User: The target is holo-[acyl-carrier-protein] synthase from Gordonia.

Target sequence: MRISVGCDLIDVADVAESIDTFGDRYLHRVYTEQEVAACEGSAFAERLAARFAAKEAVIKALGMVDVPTPLREIEVVSRAGVPSVVLSGGVARWADACGWSGSSVSLSHTGSQAMAVVMGFVRE

Starting minibinder sequence: MTVEELEEKIAKKVKTEGRINMNKVIKEIIEFLKNYSDPKERKEILERFLEFFKKLFKSNKEYFSSGQVNLAIFYTEILIEIEEEKIKQ

Folding the sequences together gives this model.
Amino acid sequence: MRISVGCDLIDVADVAESIDTFGDRYLHRVYTEQEVAACEGSAFAERLAARFAAKEAVIKALGMVDVPTPLREIEVVSRAGVPSVVLSGGVARWADACGWSGSSVSLSHTGSQAMAVVMGFVRE
Amino acid sequence: MTVEELEEKIAKKVKTEGRINMNKVIKEIIEFLKNYSDPKERKEILERFLEFFKKLFKSNKEYFSSGQVNLAIFYTEILIEIEEEKIKQ
């Protein structure tokens, strides 16, 4: 078994700016309805930024290049504060072709920055 | 400033800095479009920017993640949709 790792660090202001500029058009193109609902409330932009970082981290861990990646196909779900990644559609097929059998994710943020680390478990 | 001059500015930033801040670039495009009152003309300019981004990312793959490419394309497509809605009114 091999470990594939991706991480990403982003400015919360960038996500907040995208929301301010494009509103629901941005939200619905990047996030699932479940992701948006899970982040509503305090720290809305910060929690969305962490999920964006998770999507970027997955892309890096999968080595997806040269193709616009459907970000909604990389969904961060959370139960009792424990996040996990669910892949669907073309991203799921790519991960399967790469031998991904599972993954682990960790999210963190401050008021100004958000990050995620993703580990993909790859069978060779 | 012309469309060509803005494109050259963006391309130069990529070559000089090795990365791009898409929110800042999109804000520059939005501000640039304020010089054009006709939504048909703004849409044509945005379609040109969409093709410019596709070429820029293909030629400079080492500087961009797929997520950054997605955002540039998404933002430009959203702006095109907004102008299309204005044309239909």

Reply: All structures and binding effects described here are computed predictions, not laboratory measurements.

User: Could changing the binder's Gly67 to Lys and Tyr75 to Phe weaken the interaction with the target?

Reply: Unlikely; the pair is predicted to strengthen it. Both sit in helix 4. Gly67 only grazes the target's Glu56, whereas lysine forms a salt bridge with target Asp8, hydrogen-bonds to the Leu9 backbone and lies against Phe52 and Glu56, with a backbone hydrogen bond to Glu56 as well. Phe75 gives up tyrosine's hydrogen bond to target Ser18 but still rests against Ser18, Phe22 and Tyr26. The lysine's new contacts may explain the gain, though neither substitution is tested alone. Both carry forward.

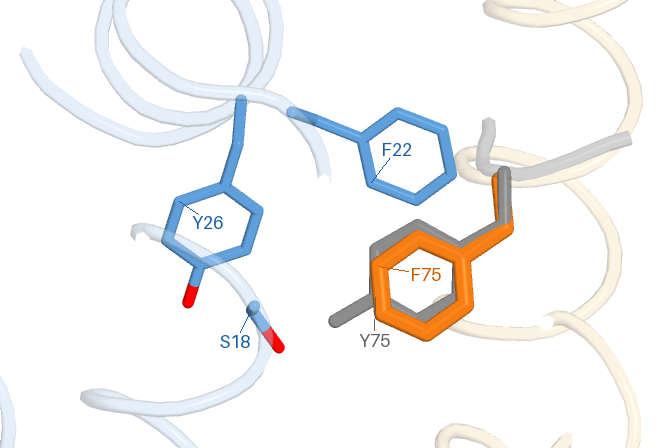
Tyr75 to Phe, with the old side chain in gray, the new one in orange and target Ser18, Phe22 and Tyr26 in blue. Dashes in these pictures mark polar contacts in a single prediction; some don't hold up in repeat predictions, and the text doesn't count them.

User: Does Asn70 to Asp do anything to binding at all?

Reply: Yes, predicted binding is weaker than for the best design so far. Asn70, in helix 4, hydrogen-bonds to the backbone of target Thr69. Aspartate is similar in size but loses that bond and puts a negative charge near target Glu56, which probably repels it. Asn70 stays.

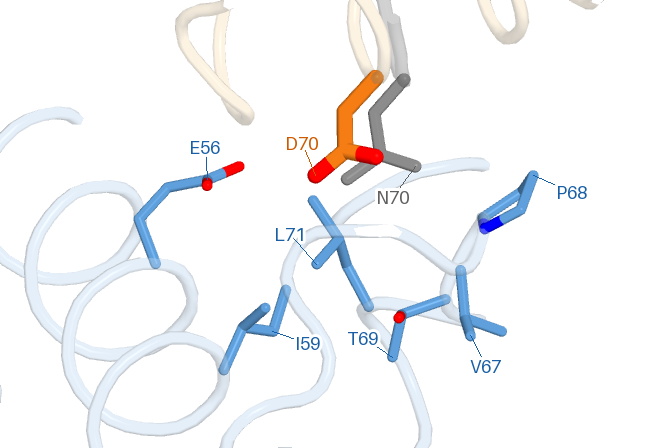
Asn70 to Asp, with target residues including Glu56, Pro68 and Thr69.

User: Is it true that Asn70 to Ser with Glu77 to Tyr would leave binding unaffected?

Reply: No, binding is expected to drop sharply. The shorter serine loses the bond to target Thr69 and finds no lasting partner. Further along helix 4, tyrosine lies against target Arg29 but cannot replace glutamate's salt bridge to it. Either loss could contribute, and neither substitution is kept.

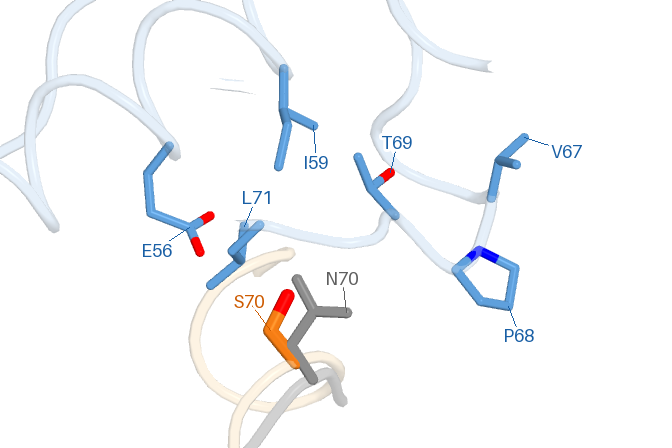
Asn70 to Ser, with target residues including Glu56, Ile59 and Thr69.

User: Could the binder's Leu71 to Tyr weaken the interaction?

Reply: Yes, it is predicted to, so leucine stays. Both side chains reach from helix 4 to target Phe52. Elsewhere, binder Asn70 gains a hydrogen bond to target Glu56, while binder Lys27 loses its packing and salt bridge with target Glu17. The bulkier ring may shift how the binder sits.

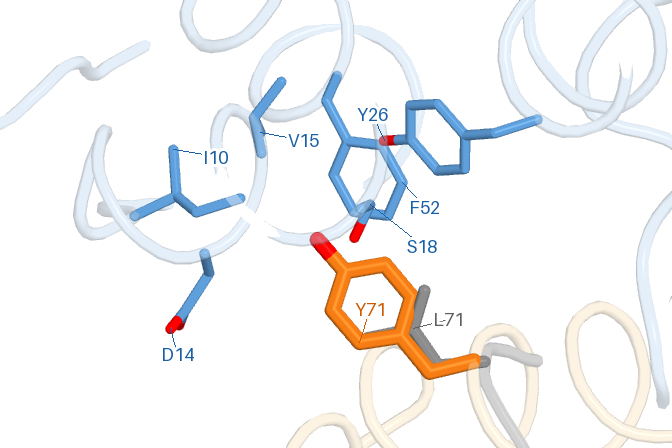
Binder Leu71 to Tyr, with target residues including Ile10, Tyr26 and Phe52.

User: Does Leu50 to Lys make any difference to binding?

Reply: Yes, it strengthens predicted binding. Position 50 is in helix 3, and neither residue keeps in touch with the target, so the contacts do not explain the gain. Lys50 joins Lys67 and Phe75 in the best design so far.

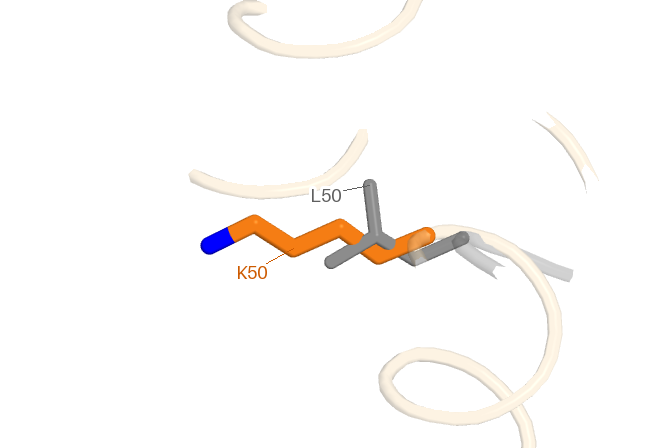
Leu50 to Lys, with no target residue close enough to be drawn.

User: Would the binder's Leu71 to Ile, together with Phe75 to Tyr, leave binding unaffected?

Reply: No, modelled binding falls steeply. Isoleucine still meets target Phe52, and tyrosine keeps the ring's packing while regaining its hydrogen bond to target Ser18. Binder Asn23, however, loses its own bond to that serine. Competition for Ser18 could matter, as could isoleucine's branching close to the helix backbone, but the effects cannot be separated. Both substitutions are dropped.

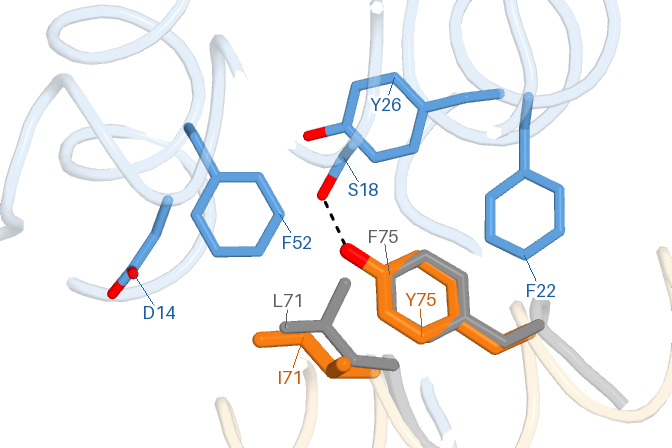
Binder Phe75 to Tyr and Leu71 to Ile, with target residues including Ser18, Phe22 and Phe52.

User: Could Asn70 to Asp weaken the interaction now that Lys50 is present?

Reply: Yes, and this time the predicted loss is large. The hydrogen bond and packing with target Thr69 disappear, and aspartate again sits near the like charge of target Glu56. Binder Lys67 also loses its backbone hydrogen bond to Glu56. An acid seems ill suited here in either background, so Asn70 remains.

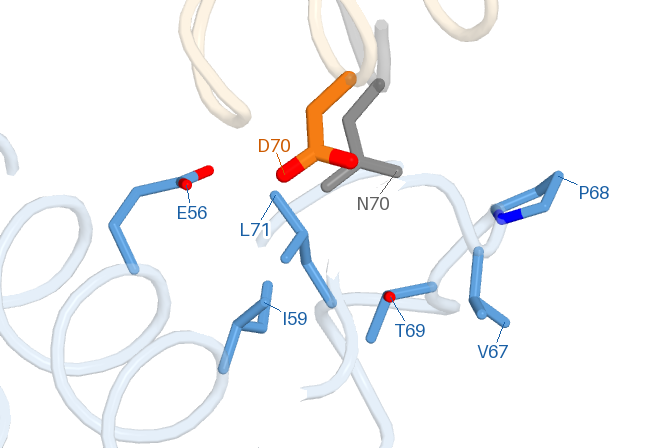
Asn70 to Asp, with target residues including Glu56, Val67 and Thr69.

User: Does Ile82 to Leu do anything to binding?

Reply: Yes, it is predicted to weaken it. Both residues lean from helix 4 onto target Arg25, so the contacts offer no clear reason. Isoleucine's shape may simply fit the arginine's hydrocarbon stretch better. Ile82 is retained.

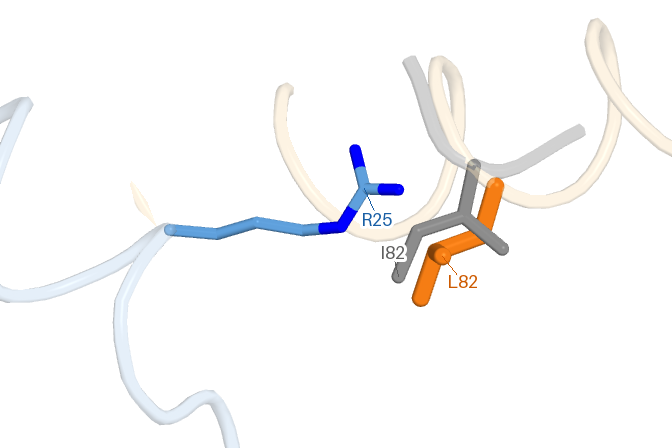
Ile82 to Leu, with target Arg25.

User: Is it true that Asn23 to Ser would leave binding unchanged?

Reply: No, a large drop is predicted. From helix 2, Asn23 hydrogen-bonds to target Ser18 and the backbone of Asp14 while touching Glu17. Serine keeps only the Glu17 contact, probably because it is too short to bridge the two polar partners. Binder Asn70 also loses its bond to target Thr69. Asn23 stays.

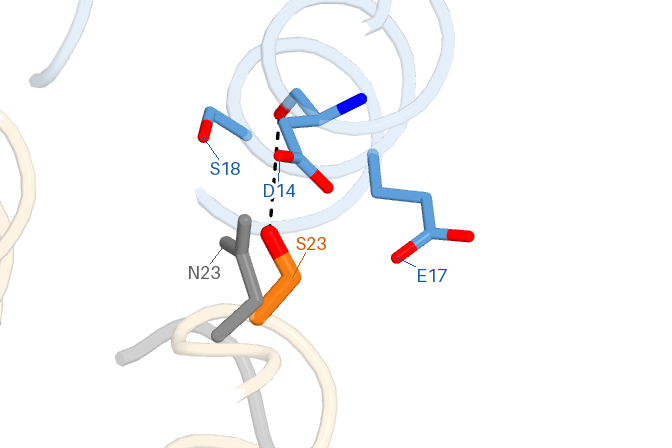
Asn23 to Ser, with target Asp14, Glu17 and Ser18.

User: Could Lys67 to His with Phe75 to Glu weaken the interaction?

Reply: Yes, weaker binding is expected. Histidine touches target Ile10 and Phe52 and hydrogen-bonds to Asp14, but forfeits lysine's links to Asp8, Leu9 and Glu56. Glutamate hydrogen-bonds to target Ser18 and still meets Phe22, but no longer reaches Tyr26. Binder Lys27 and Leu71 also lose packing, and Asn70 loses its bond to target Thr69. The new hydrogen bonds apparently cannot cover these combined losses, and the variant is set aside.

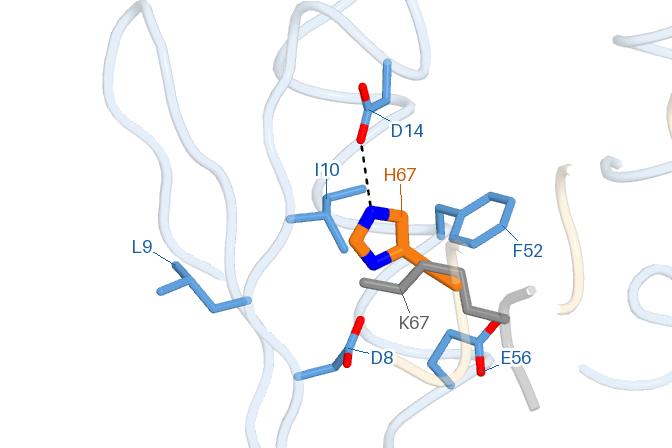
Lys67 to His, with target residues including Asp8, Asp14, Phe52 and Glu56.

User: Does Phe74 to Val affect binding at all?

Reply: Yes, computed binding is stronger. Phe74, in helix 4, touches the target's Arg29 and Leu71, while valine sits against the target's Arg29 and Val30. Binder Ile78 also gains contact with target Tyr26, suggesting that the smaller hydrophobic side chain lets the helix settle more snugly. Val74 becomes part of the best design so far.

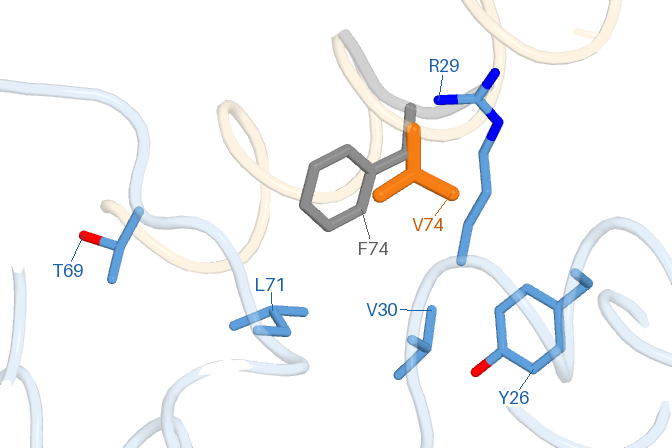
Phe74 to Val, with target residues including Arg29, Val30 and Leu71.

User: Is it true that Ile20 to Leu would leave binding unaffected?

Reply: Yes, predicted binding is essentially the same. Neither residue at this loop position makes a lasting contact with the target, which fits a conservative swap having little effect. The design keeps Ile20.

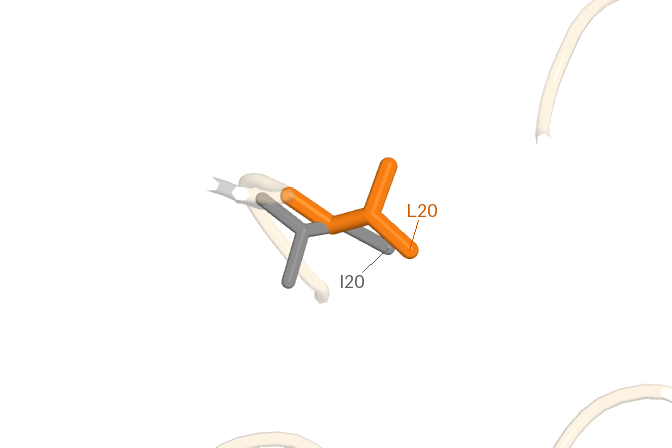
Ile20 to Leu, with no target residue near enough to appear.

User: Could Phe75 to Met with Ile82 to Leu weaken the interaction?

Reply: Yes, the pair is predicted to weaken it. Methionine retains contact with target Phe22 but not Ser18 or Tyr26, and binder Ile30 loses touch with Phe22. Leu82 still meets target Arg25. A flexible chain may cover this patch less well than a ring, but Ile82 to Leu is unfavorable alone, so methionine's share is uncertain. Neither is kept.

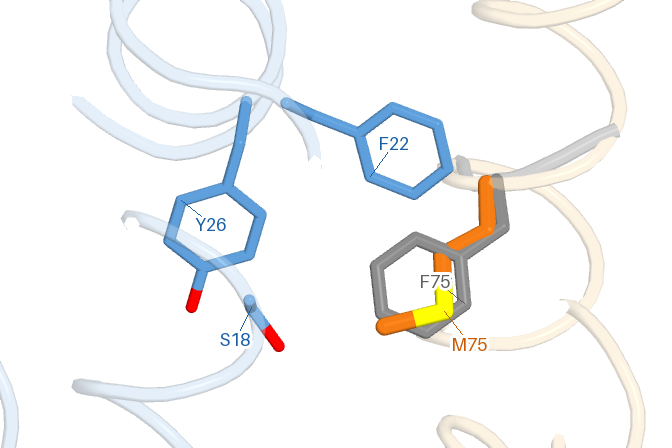
Phe75 to Met, with target Ser18, Phe22 and Tyr26.

User: Does Ile78 to Asp do anything to binding?

Reply: Yes, it greatly weakens predicted binding. Ile78, in helix 4, nestles among target Phe22, Arg25, Tyr26 and Arg29. With aspartate, the binder cannot be placed reliably, so its new contacts are unknown. Despite the two arginines, this site probably needs nonpolar bulk, and burying a short, charged side chain is costly. Ile78 stays.

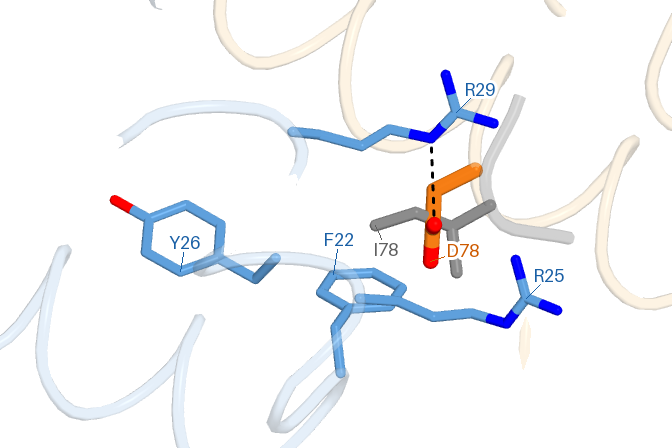
Ile78 to Asp, with target Phe22, Arg25, Tyr26 and Arg29.

User: Would Asn21 to Asp with Ile73 to Asp leave binding unaffected?

Reply: Yes, little change is expected. Loop position 21 has no persistent target contact with either residue, and position 73 in helix 4 touches target Pro68 before and after. These sites may be exposed enough to tolerate charge. The best design so far stays as it is.

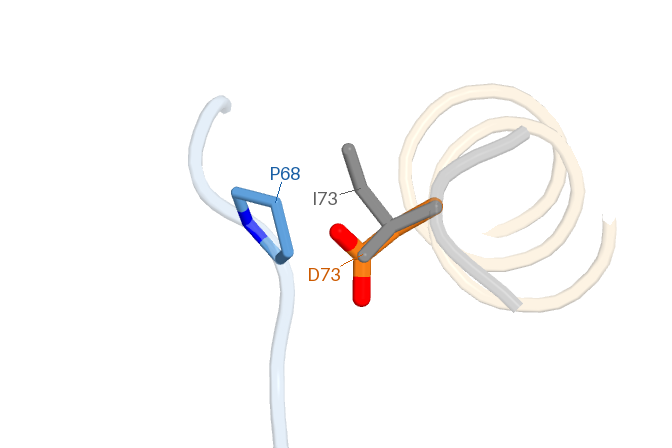
Ile73 to Asp, with target Pro68.

User: Could Glu77 to Ser weaken the interaction?

Reply: Unlikely; it is predicted to stay similar. Serine loses the salt bridge to target Arg29 but still touches that residue. The bridge seems to add little, as is common for charge pairs open to water. Serine is not adopted.

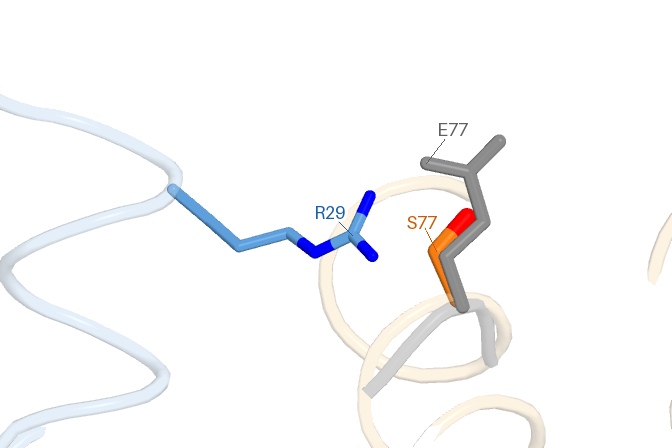
Glu77 to Ser, with target Arg29.

User: Does Glu77 to Thr do anything to binding at all?

Reply: Not really; the prediction is neutral, and Glu77 stays. Threonine also touches target Arg29 without a salt bridge, and binder Glu81 loses its bridge to target Arg25. This tolerance suggests that the earlier drop with Ser70 and Tyr77 owes more to losing Asn70 or adding tyrosine's bulk than to losing glutamate's charge.

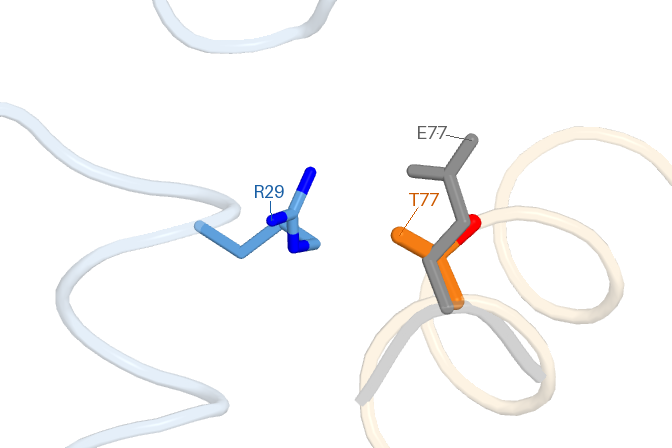
Glu77 to Thr, with target Arg29.

User: Is it true that Ile82 to Pro would leave binding unaffected?

Reply: No, predicted binding drops sharply. Proline loses the contact with target Arg25, and binder Glu81 and Glu85 both lose their salt bridges to it. Binder Asn70 also loses a hydrogen bond to target Glu56, though Lys67 gains packing against target Asp8. Proline lacks the backbone amide hydrogen a helix relies on, so it probably distorts this stretch of helix 4. Ile82 remains.

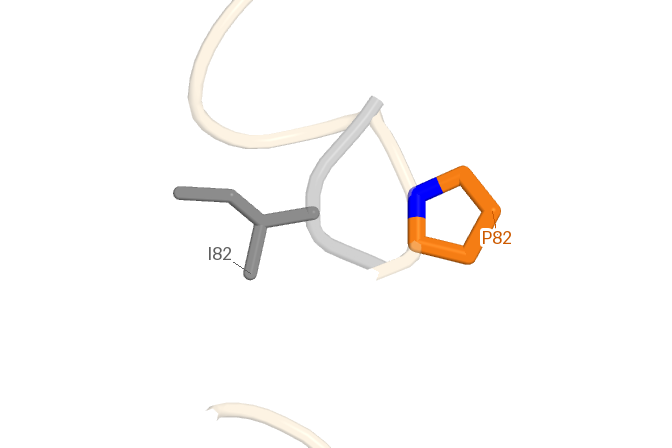
Ile82 to Pro, with the old binder laid onto the new pose and no target residue close enough to be drawn.

User: Which design is best overall?

Reply: It is the variant carrying Leu50 to Lys, Gly67 to Lys, Phe74 to Val and Tyr75 to Phe. It is predicted to bind far better than the starting design, and its interface is modelled with confidence.

Final sequence: MTVEELEEKIAKKVKTEGRINMNKVIKEIIEFLKNYSDPKERKEILERFKEFFKKLFKSNKEYFSSKQVNLAIVFTEILIEIEEEKIKQ

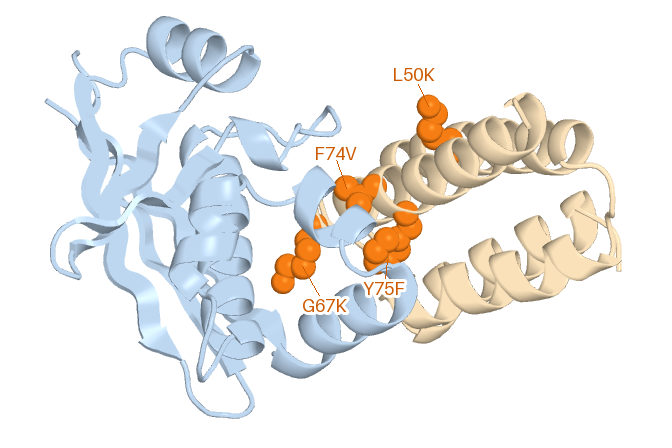
The whole final complex, with the target in pale blue, the binder in pale orange and side chains that differ from the start as orange spheres.

User: What does this target want from a binder?

Reply: The predictions favor a hydrophobic face on helix 4, supported by helix 2. Binder Phe75 and Ile78 cover target Phe22 and Tyr26, with binder Ile26, Ile30 and Leu79 also gathering around Phe22. Shape matters along this face: valine is preferred to phenylalanine at binder position 74, leucine to tyrosine at 71, and isoleucine to leucine at 82.

Around it, they favor well-placed polar groups. Asparagines at binder positions 23 and 70 hydrogen-bond to the target's backbone, and the long, positive Lys67, favored together with Phe75, reaches target Asp8. Binder Glu77, Glu81 and Glu85 pair with the target's Arg25 or Arg29, although a small polar residue does about as well at 77. Binder Lys50 is favored for reasons the contacts do not reveal.

The predictions argue against aspartate at binder position 70, beside target Glu56, or at the tightly packed position 78. They also disfavor shortening Asn23 to serine and interrupting helix 4 with proline at 82.